Engineer: The target is a bacterial UspA domain-containing protein: MFPCSEGGRTMYKKILFCTCLTEYCEHVFQFSLNMARENGARLWIYHGLGRLNMAQDETEEEIRKAEARVIDAYVDTMKGEGFDNYSINVSDGDVVSEIVKLARNADVDLIIMGTGTTVPMQAGEDVRVGPLGSVTMDTLLWSPCPVLVIPPALVPGLTRR

The starting nanobody, numbered sequentially along its chain, is: QVQLVESGGGLVQAGDSLRLSCAASGRISSSYTVAWFRQAPGKEREFVAAIQRSDGTTYYADSVRGRFTISKDNAKNTVNLRMNSLKSEDTAIYYCAASPWYDGSGYDDLELYFYWGQGTQVTVSS

This is the structural model for those sequences.
Amino acid sequence: MFPCSEGGRTMYKKILFCTCLTEYCEHVFQFSLNMARENGARLWIYHGLGRLNMAQDETEEEIRKAEARVIDAYVDTMKGEGFDNYSINVSDGDVVSEIVKLARNADVDLIIMGTGTTVPMQAGEDVRVGPLGSVTMDTLLWSPCPVLVIPPALVPGLTRR
Amino acid sequence: QVQLVESGGGLVQAGDSLRLSCAASGRISSSYTVAWFRQAPGKEREFVAAIQRSDGTTYYADSVRGRFTISKDNAKNTVNLRMNSLKSEDTAIYYCAASPWYDGSGYDDLELYFYWGQGTQVTVSS
């Protein structure tokens, strides 16, 4: 239970959005951006590639390609809304360890992420909601700060009941 | 566990050029931003220049724009600062710094740089 006190409420000024680069995570991004703007916060965006079993130069190429995808997914939107207070990182390695390290090093005060259920979607098909992903579960256990999980049920059109 | 080592400092005359180099030990991915900061005696550390390693985007403090050029050499895992038309006010300890972030606006914020070198002295005599 997080303490609350009069005049002592922590303003979320350093928000880390962990993205899976899916249509679902596009909505998680919008939530994160709106919260960052409302709080006058810096939005830190992270995408993890996991452990890659390949040579260093091939690994660096994969990181570069993935960084370009993160930039393509989010930067035009942020610039179009006049928001430039962001930072982006893409890395290989154990994703939970990288998230925790980045959150500690940047002194992040809120992590925002999805449930970690990434299912490739076909056009016109409902999103399948699987069990909570291991990255999300482990991040909840090891996070140095509060974690806000955006469930698929909150995303318009992803789950039809 | 990134260590940064600056080199190339020294004593020069006003109007001269000098090239500083920052070599990284350990792994620096293409996501890193590398910057130079400087600190003159009795003053606070100030931003000089930064480069995004992934796409080569550069940023400069107004006081050095047009005179200094930051560049990267991926083969040597180094970042260089070429300083032209040096002035006595450029006298300072120059520090290399690195951040794991590609930044939209934080490139000049000391607080966003996680790794720092020991510094190299540049002295510009009149």

Analyst: Every structure and outcome here comes from computation, not measurement.

Engineer: What does G104→P in CDR3 do?

Analyst: It is expected to enhance affinity and is carried forward. Glycine makes a backbone hydrogen bond with Y86 on a target strand, whereas proline packs against that residue. The packing, perhaps with a stiffer loop, seems to outweigh the lost bond.

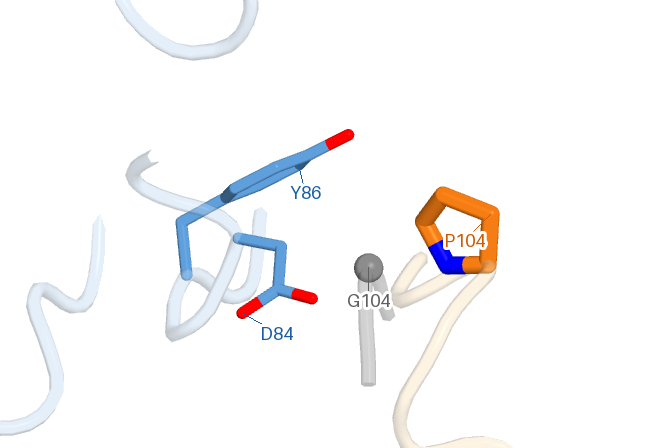
G104→P beside target D84 and Y86, with the old side chain gray, the new one orange and target residues blue. These views use one predicted model apiece and draw its polar contacts as dashes; the discussion ignores those that don't recur across predictions.

Engineer: And Y102→F, in the same loop?

Analyst: That design ranks lower, so tyrosine stays. Phenylalanine keeps the backbone hydrogen bond to target I88 and the packing on I71 and I88, but loses contact with E67. The hydroxyl may suit that polar edge of a greasy patch.

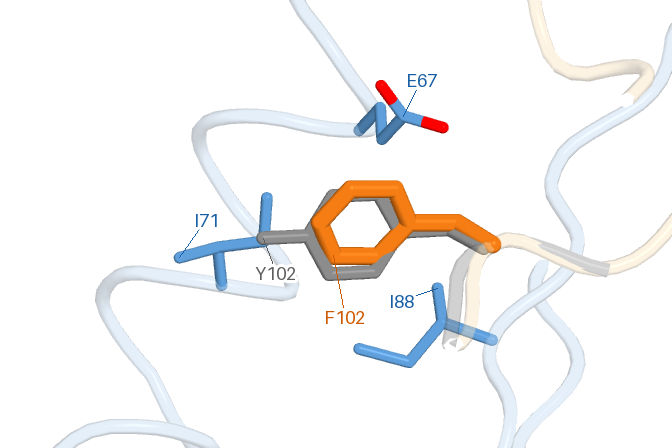
Y102→F with target E67, I71 and I88.

Engineer: What about L112→T with F114→L, both in CDR3?

Analyst: The pair is a far poorer predicted binder and is dropped. Beforehand, binder L112 rests on target R42 and W44, and F114 on target N105 and A106. Shrinking both may remove support, but the new complex is too uncertain to read contacts from.

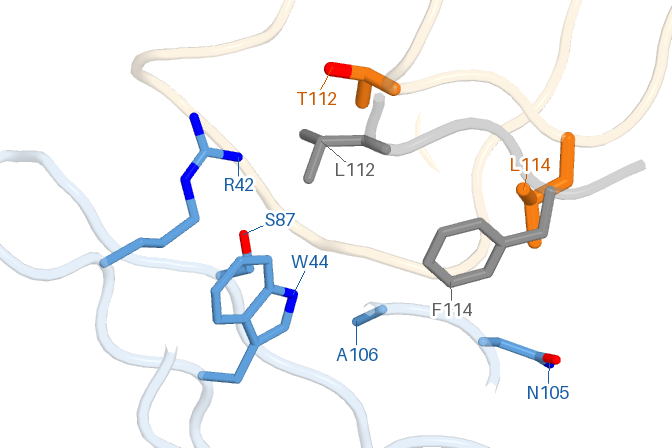
L112→T and F114→L with target R42, W44, N105 and A106.

Engineer: How does S31→T in CDR1 fare with Y102→Q?

Analyst: It is predicted to bind more weakly, and neither is kept. Threonine touches target E60 but gives up serine's hydrogen bonds to N89 and V90. Glutamine retains the backbone bond to target I88 without the ring's packing on E67, I71 and I88. Either loss could matter.

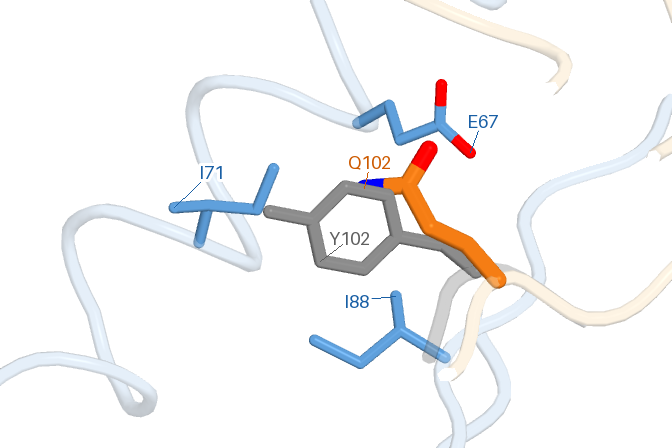
Y102→Q with target E67, I71 and I88.

Engineer: Next is R53→W in CDR2 with P100→D in CDR3.

Analyst: This ranks higher and becomes the best design so far. Neither residue at binder position 53 makes a steady target contact. Aspartate keeps proline's backbone bond to target N89 and its packing on target L102, and adds a salt bridge to K101 on that helix. Charge pairing is a plausible explanation, though neither mutation is isolated.

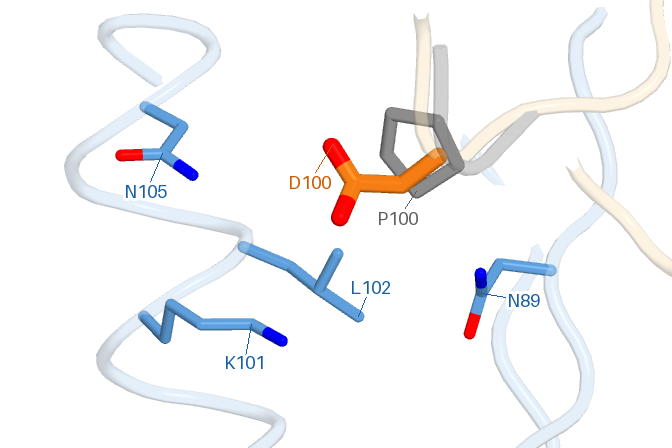
P100→D with target N89, K101, L102 and N105.

Engineer: What happens with E111→S in CDR3?

Analyst: It is expected to reduce affinity, so glutamate remains. E111 forms a salt bridge with target K14, while the short, neutral serine holds no steady contact. Binder D109 also loses its bridge to target R42, so the cost may extend beyond one charge pair.

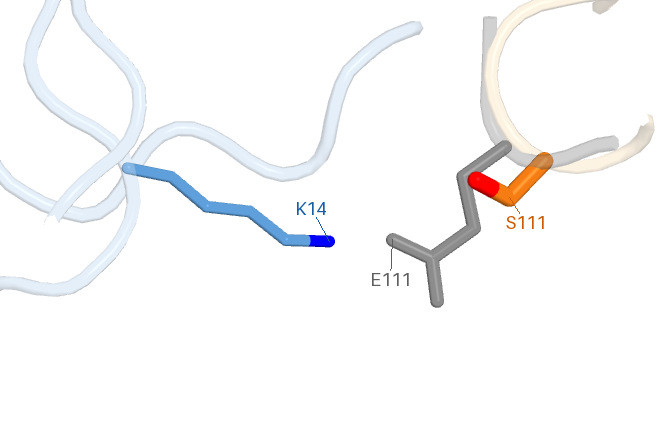
E111→S with target K14.

Engineer: And S31→I together with F114→W?

Analyst: The design ranks lower and is set aside. Isoleucine has no hydroxyl and loses serine's contacts with target E67, N89 and V90. Tryptophan still packs on target N105 and A106 but exchanges W44 for L102. The binder shifts, and its CDR1 loses several bonds to target E60, so blame is hard to assign.

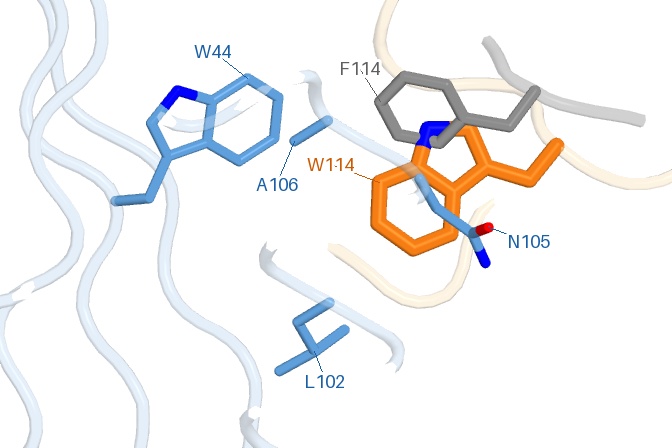
F114→W with target W44, L102, N105 and A106.

Engineer: What of I28→L in CDR1 with L112→N?

Analyst: That is predicted to bind much more weakly, and both are discarded. Binder I28 only grazes target E60, and leucine makes no steady contact. At 112, leucine's packing on target W44 gives way to asparagine's faint touch on R42 and W44. Reduced cover of the aromatic ring may contribute.

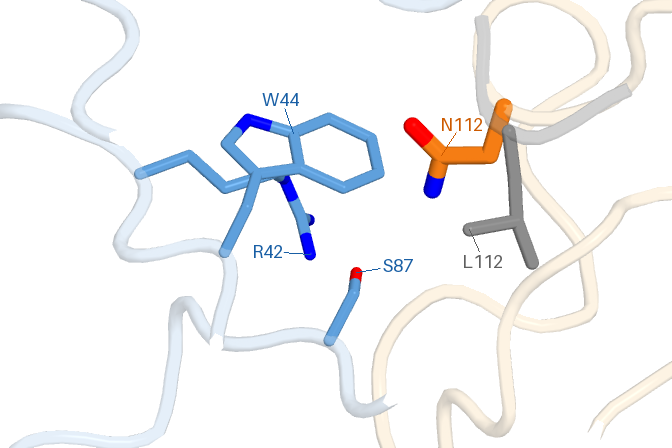
L112→N with target R42, W44 and S87.

Engineer: How about R27→H in CDR1 with F114→L?

Analyst: It ranks far lower and goes no further. Arginine bridges target E60 and D92, while the shorter, mostly neutral histidine just brushes D92. Binder S29 and S30 lose hydrogen bonds to target E60 too. Leucine at 114 keeps target N105 but loses W44 and A106. Two separate anchors appear to loosen together.

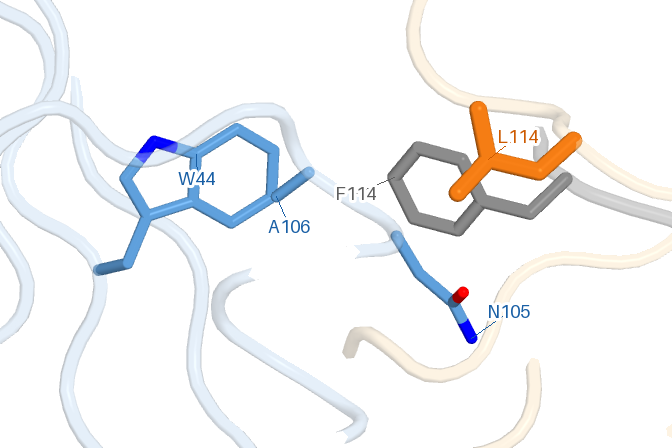
F114→L with target W44, N105 and A106.

Engineer: And S29→N in CDR1 with S105→R in CDR3?

Analyst: A large drop in affinity is expected, so both serines stay. Binder S29 hydrogen-bonds to target E60, whereas asparagine only skims E60, S91 and D92. Arginine keeps serine's packing on target D84 and adds a salt bridge to it. That new bridge does not rescue the pair, perhaps because the CDR1 fit suffers.

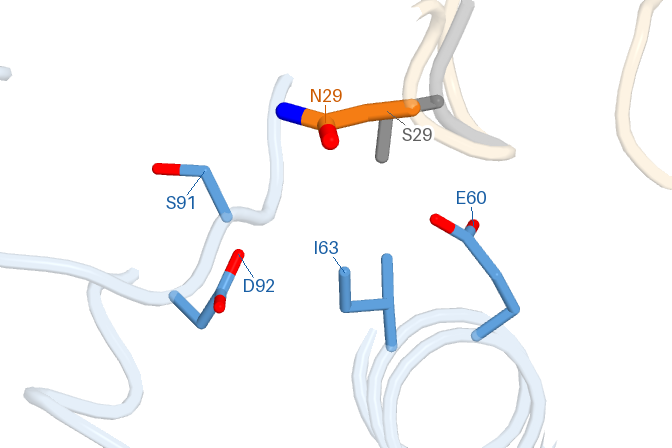
S29→N with target E60, I63, S91 and D92.

Engineer: What does L112→N do alone?

Analyst: It makes a poorer predicted binder and is not adopted here. Packing on target W44 again fades to a light touch, and binder D109 loses its bridge to target R42. The drop is smaller than with I28→L included, suggesting that mutation carries its own cost.

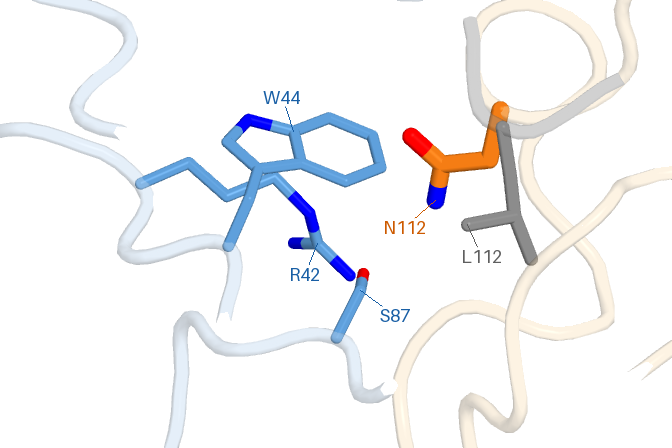
L112→N with target R42, W44 and S87.

Engineer: Next, S30→G in CDR1 with F114→Y?

Analyst: The combination ranks much lower and is dropped. Serine makes several hydrogen bonds to target E60 and packs on I63, but glycine retains only a slight contact with I63. Tyrosine keeps target N105 and A106 but loses W44. Binder R27 and D100 also lose salt bridges to target E60 and K101 respectively, so the disruption looks widespread.

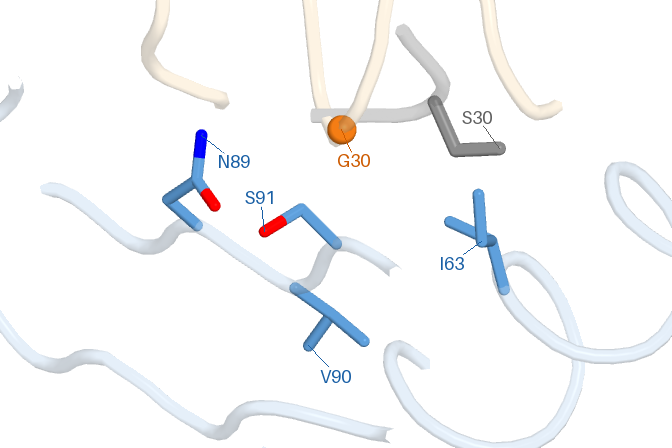
S30→G, with the old binder laid onto the new pose, near target I63, N89, V90 and S91.

Engineer: What about D103→L in CDR3?

Analyst: It is predicted to bind more tightly and is now the best design so far. Aspartate has a salt bridge to target R42 and a hydrogen bond to S87, while leucine hardly contacts either. Meanwhile, binder S105 gains hydrogen bonds to target R42 and the backbone of D84. The benefit may lie in that rearrangement, since leucine's own contacts don't explain it.

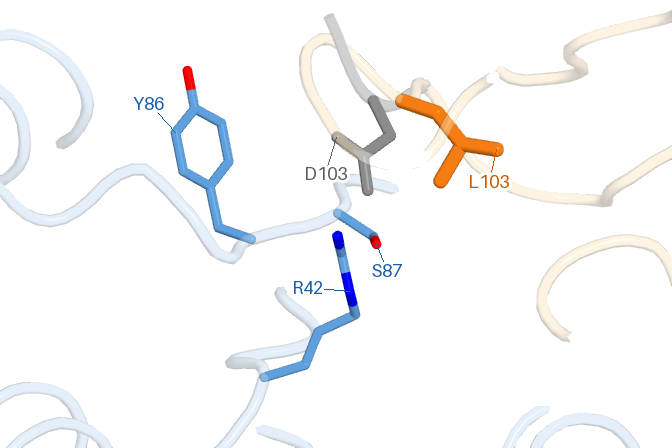
D103→L with target R42, Y86 and S87.

Engineer: And L112→A?

Analyst: That is expected to reduce affinity, so leucine stays. It packs on target R42 and W44, and alanine has no steady contact. A methyl group is probably too short to reach them.

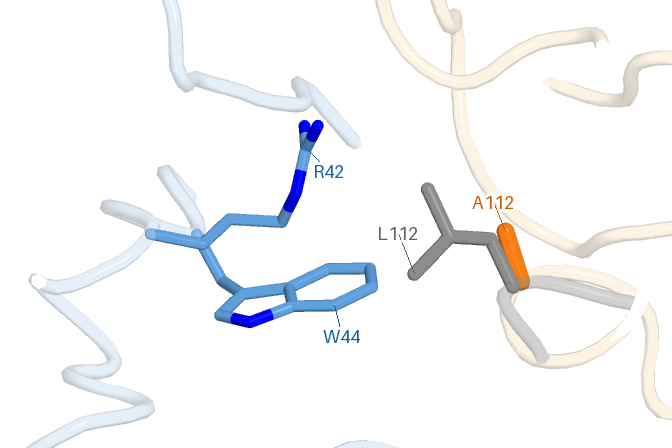
L112→A with target R42 and W44.

Engineer: How does Q52→R in CDR2 do with L112→N?

Analyst: It is a better predicted binder, and both mutations are kept. Glutamine has no steady contact, but arginine forms a salt bridge with target E67, while binder S54 moves from E67 to target R64. Asparagine loses leucine's packing on target R42 yet this time packs on W44. Since L112→N alone ranks lower in the earlier design, arginine plausibly drives the gain, though D103→L has also changed the surroundings.

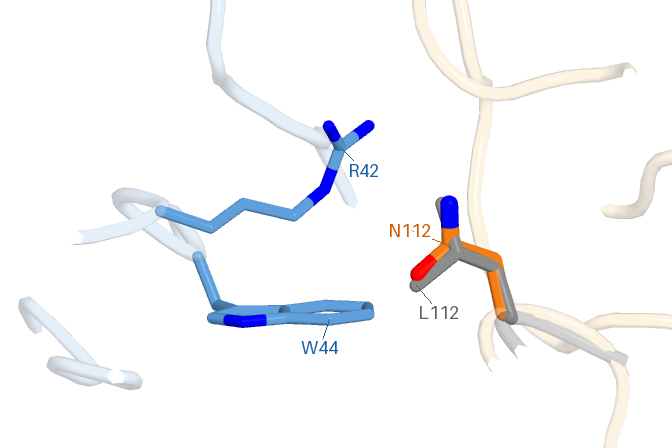
L112→N with target R42 and W44.

Engineer: Which design is best overall?

Analyst: This last one, which ranks far above the start and has a confidently predicted interface. It carries Q52→R, R53→W, P100→D, D103→L, G104→P and L112→N: QVQLVESGGGLVQAGDSLRLSCAASGRISSSYTVAWFRQAPGKEREFVAAIRWSDGTTYYADSVRGRFTISKDNAKNTVNLRMNSLKSEDTAIYYCAASDWYLPSGYDDLENYFYWGQGTQVTVSS

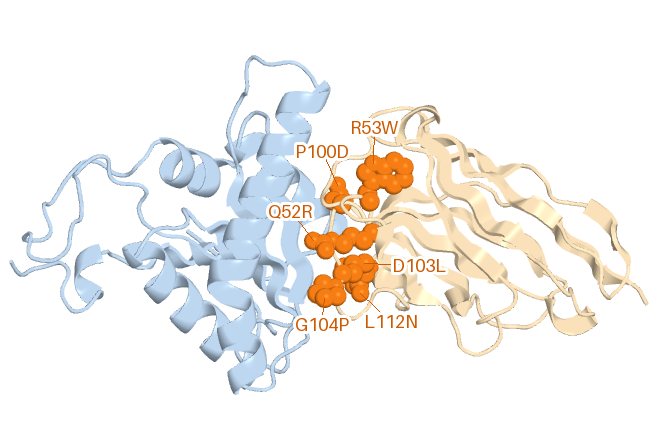
The final complex, with the target pale blue, the binder pale orange and side chains that differ from the start as orange spheres.

Engineer: So what does this target want from a binder?

Analyst: The predictions favor a CDR3 lying along the target strand from Y86 to N89. Binder W101, never varied, packs across that strand and target W44 and L102. Beside it, the preference is for tyrosine at 102 over target I71 and I88, and proline at 104 against target Y86. Binder position 112 seems to need enough reach to pack on target W44, and the leading designs all keep F114 against target N105.

Toward the target's acidic E60, E67 and D92, the predictions favor binder R27, small hydroxyl-bearing serines at 29 to 31, and probably R52, although these positions only change in paired mutations. Acidic binder residues suit 111, near target K14, and possibly 100, near K101, but leucine outranks aspartate at 103.

They argue against disturbing the CDR1 hydrogen bonds, replacing binder Y102 or F114, trimming 112 to alanine, or assuming that every salt bridge helps.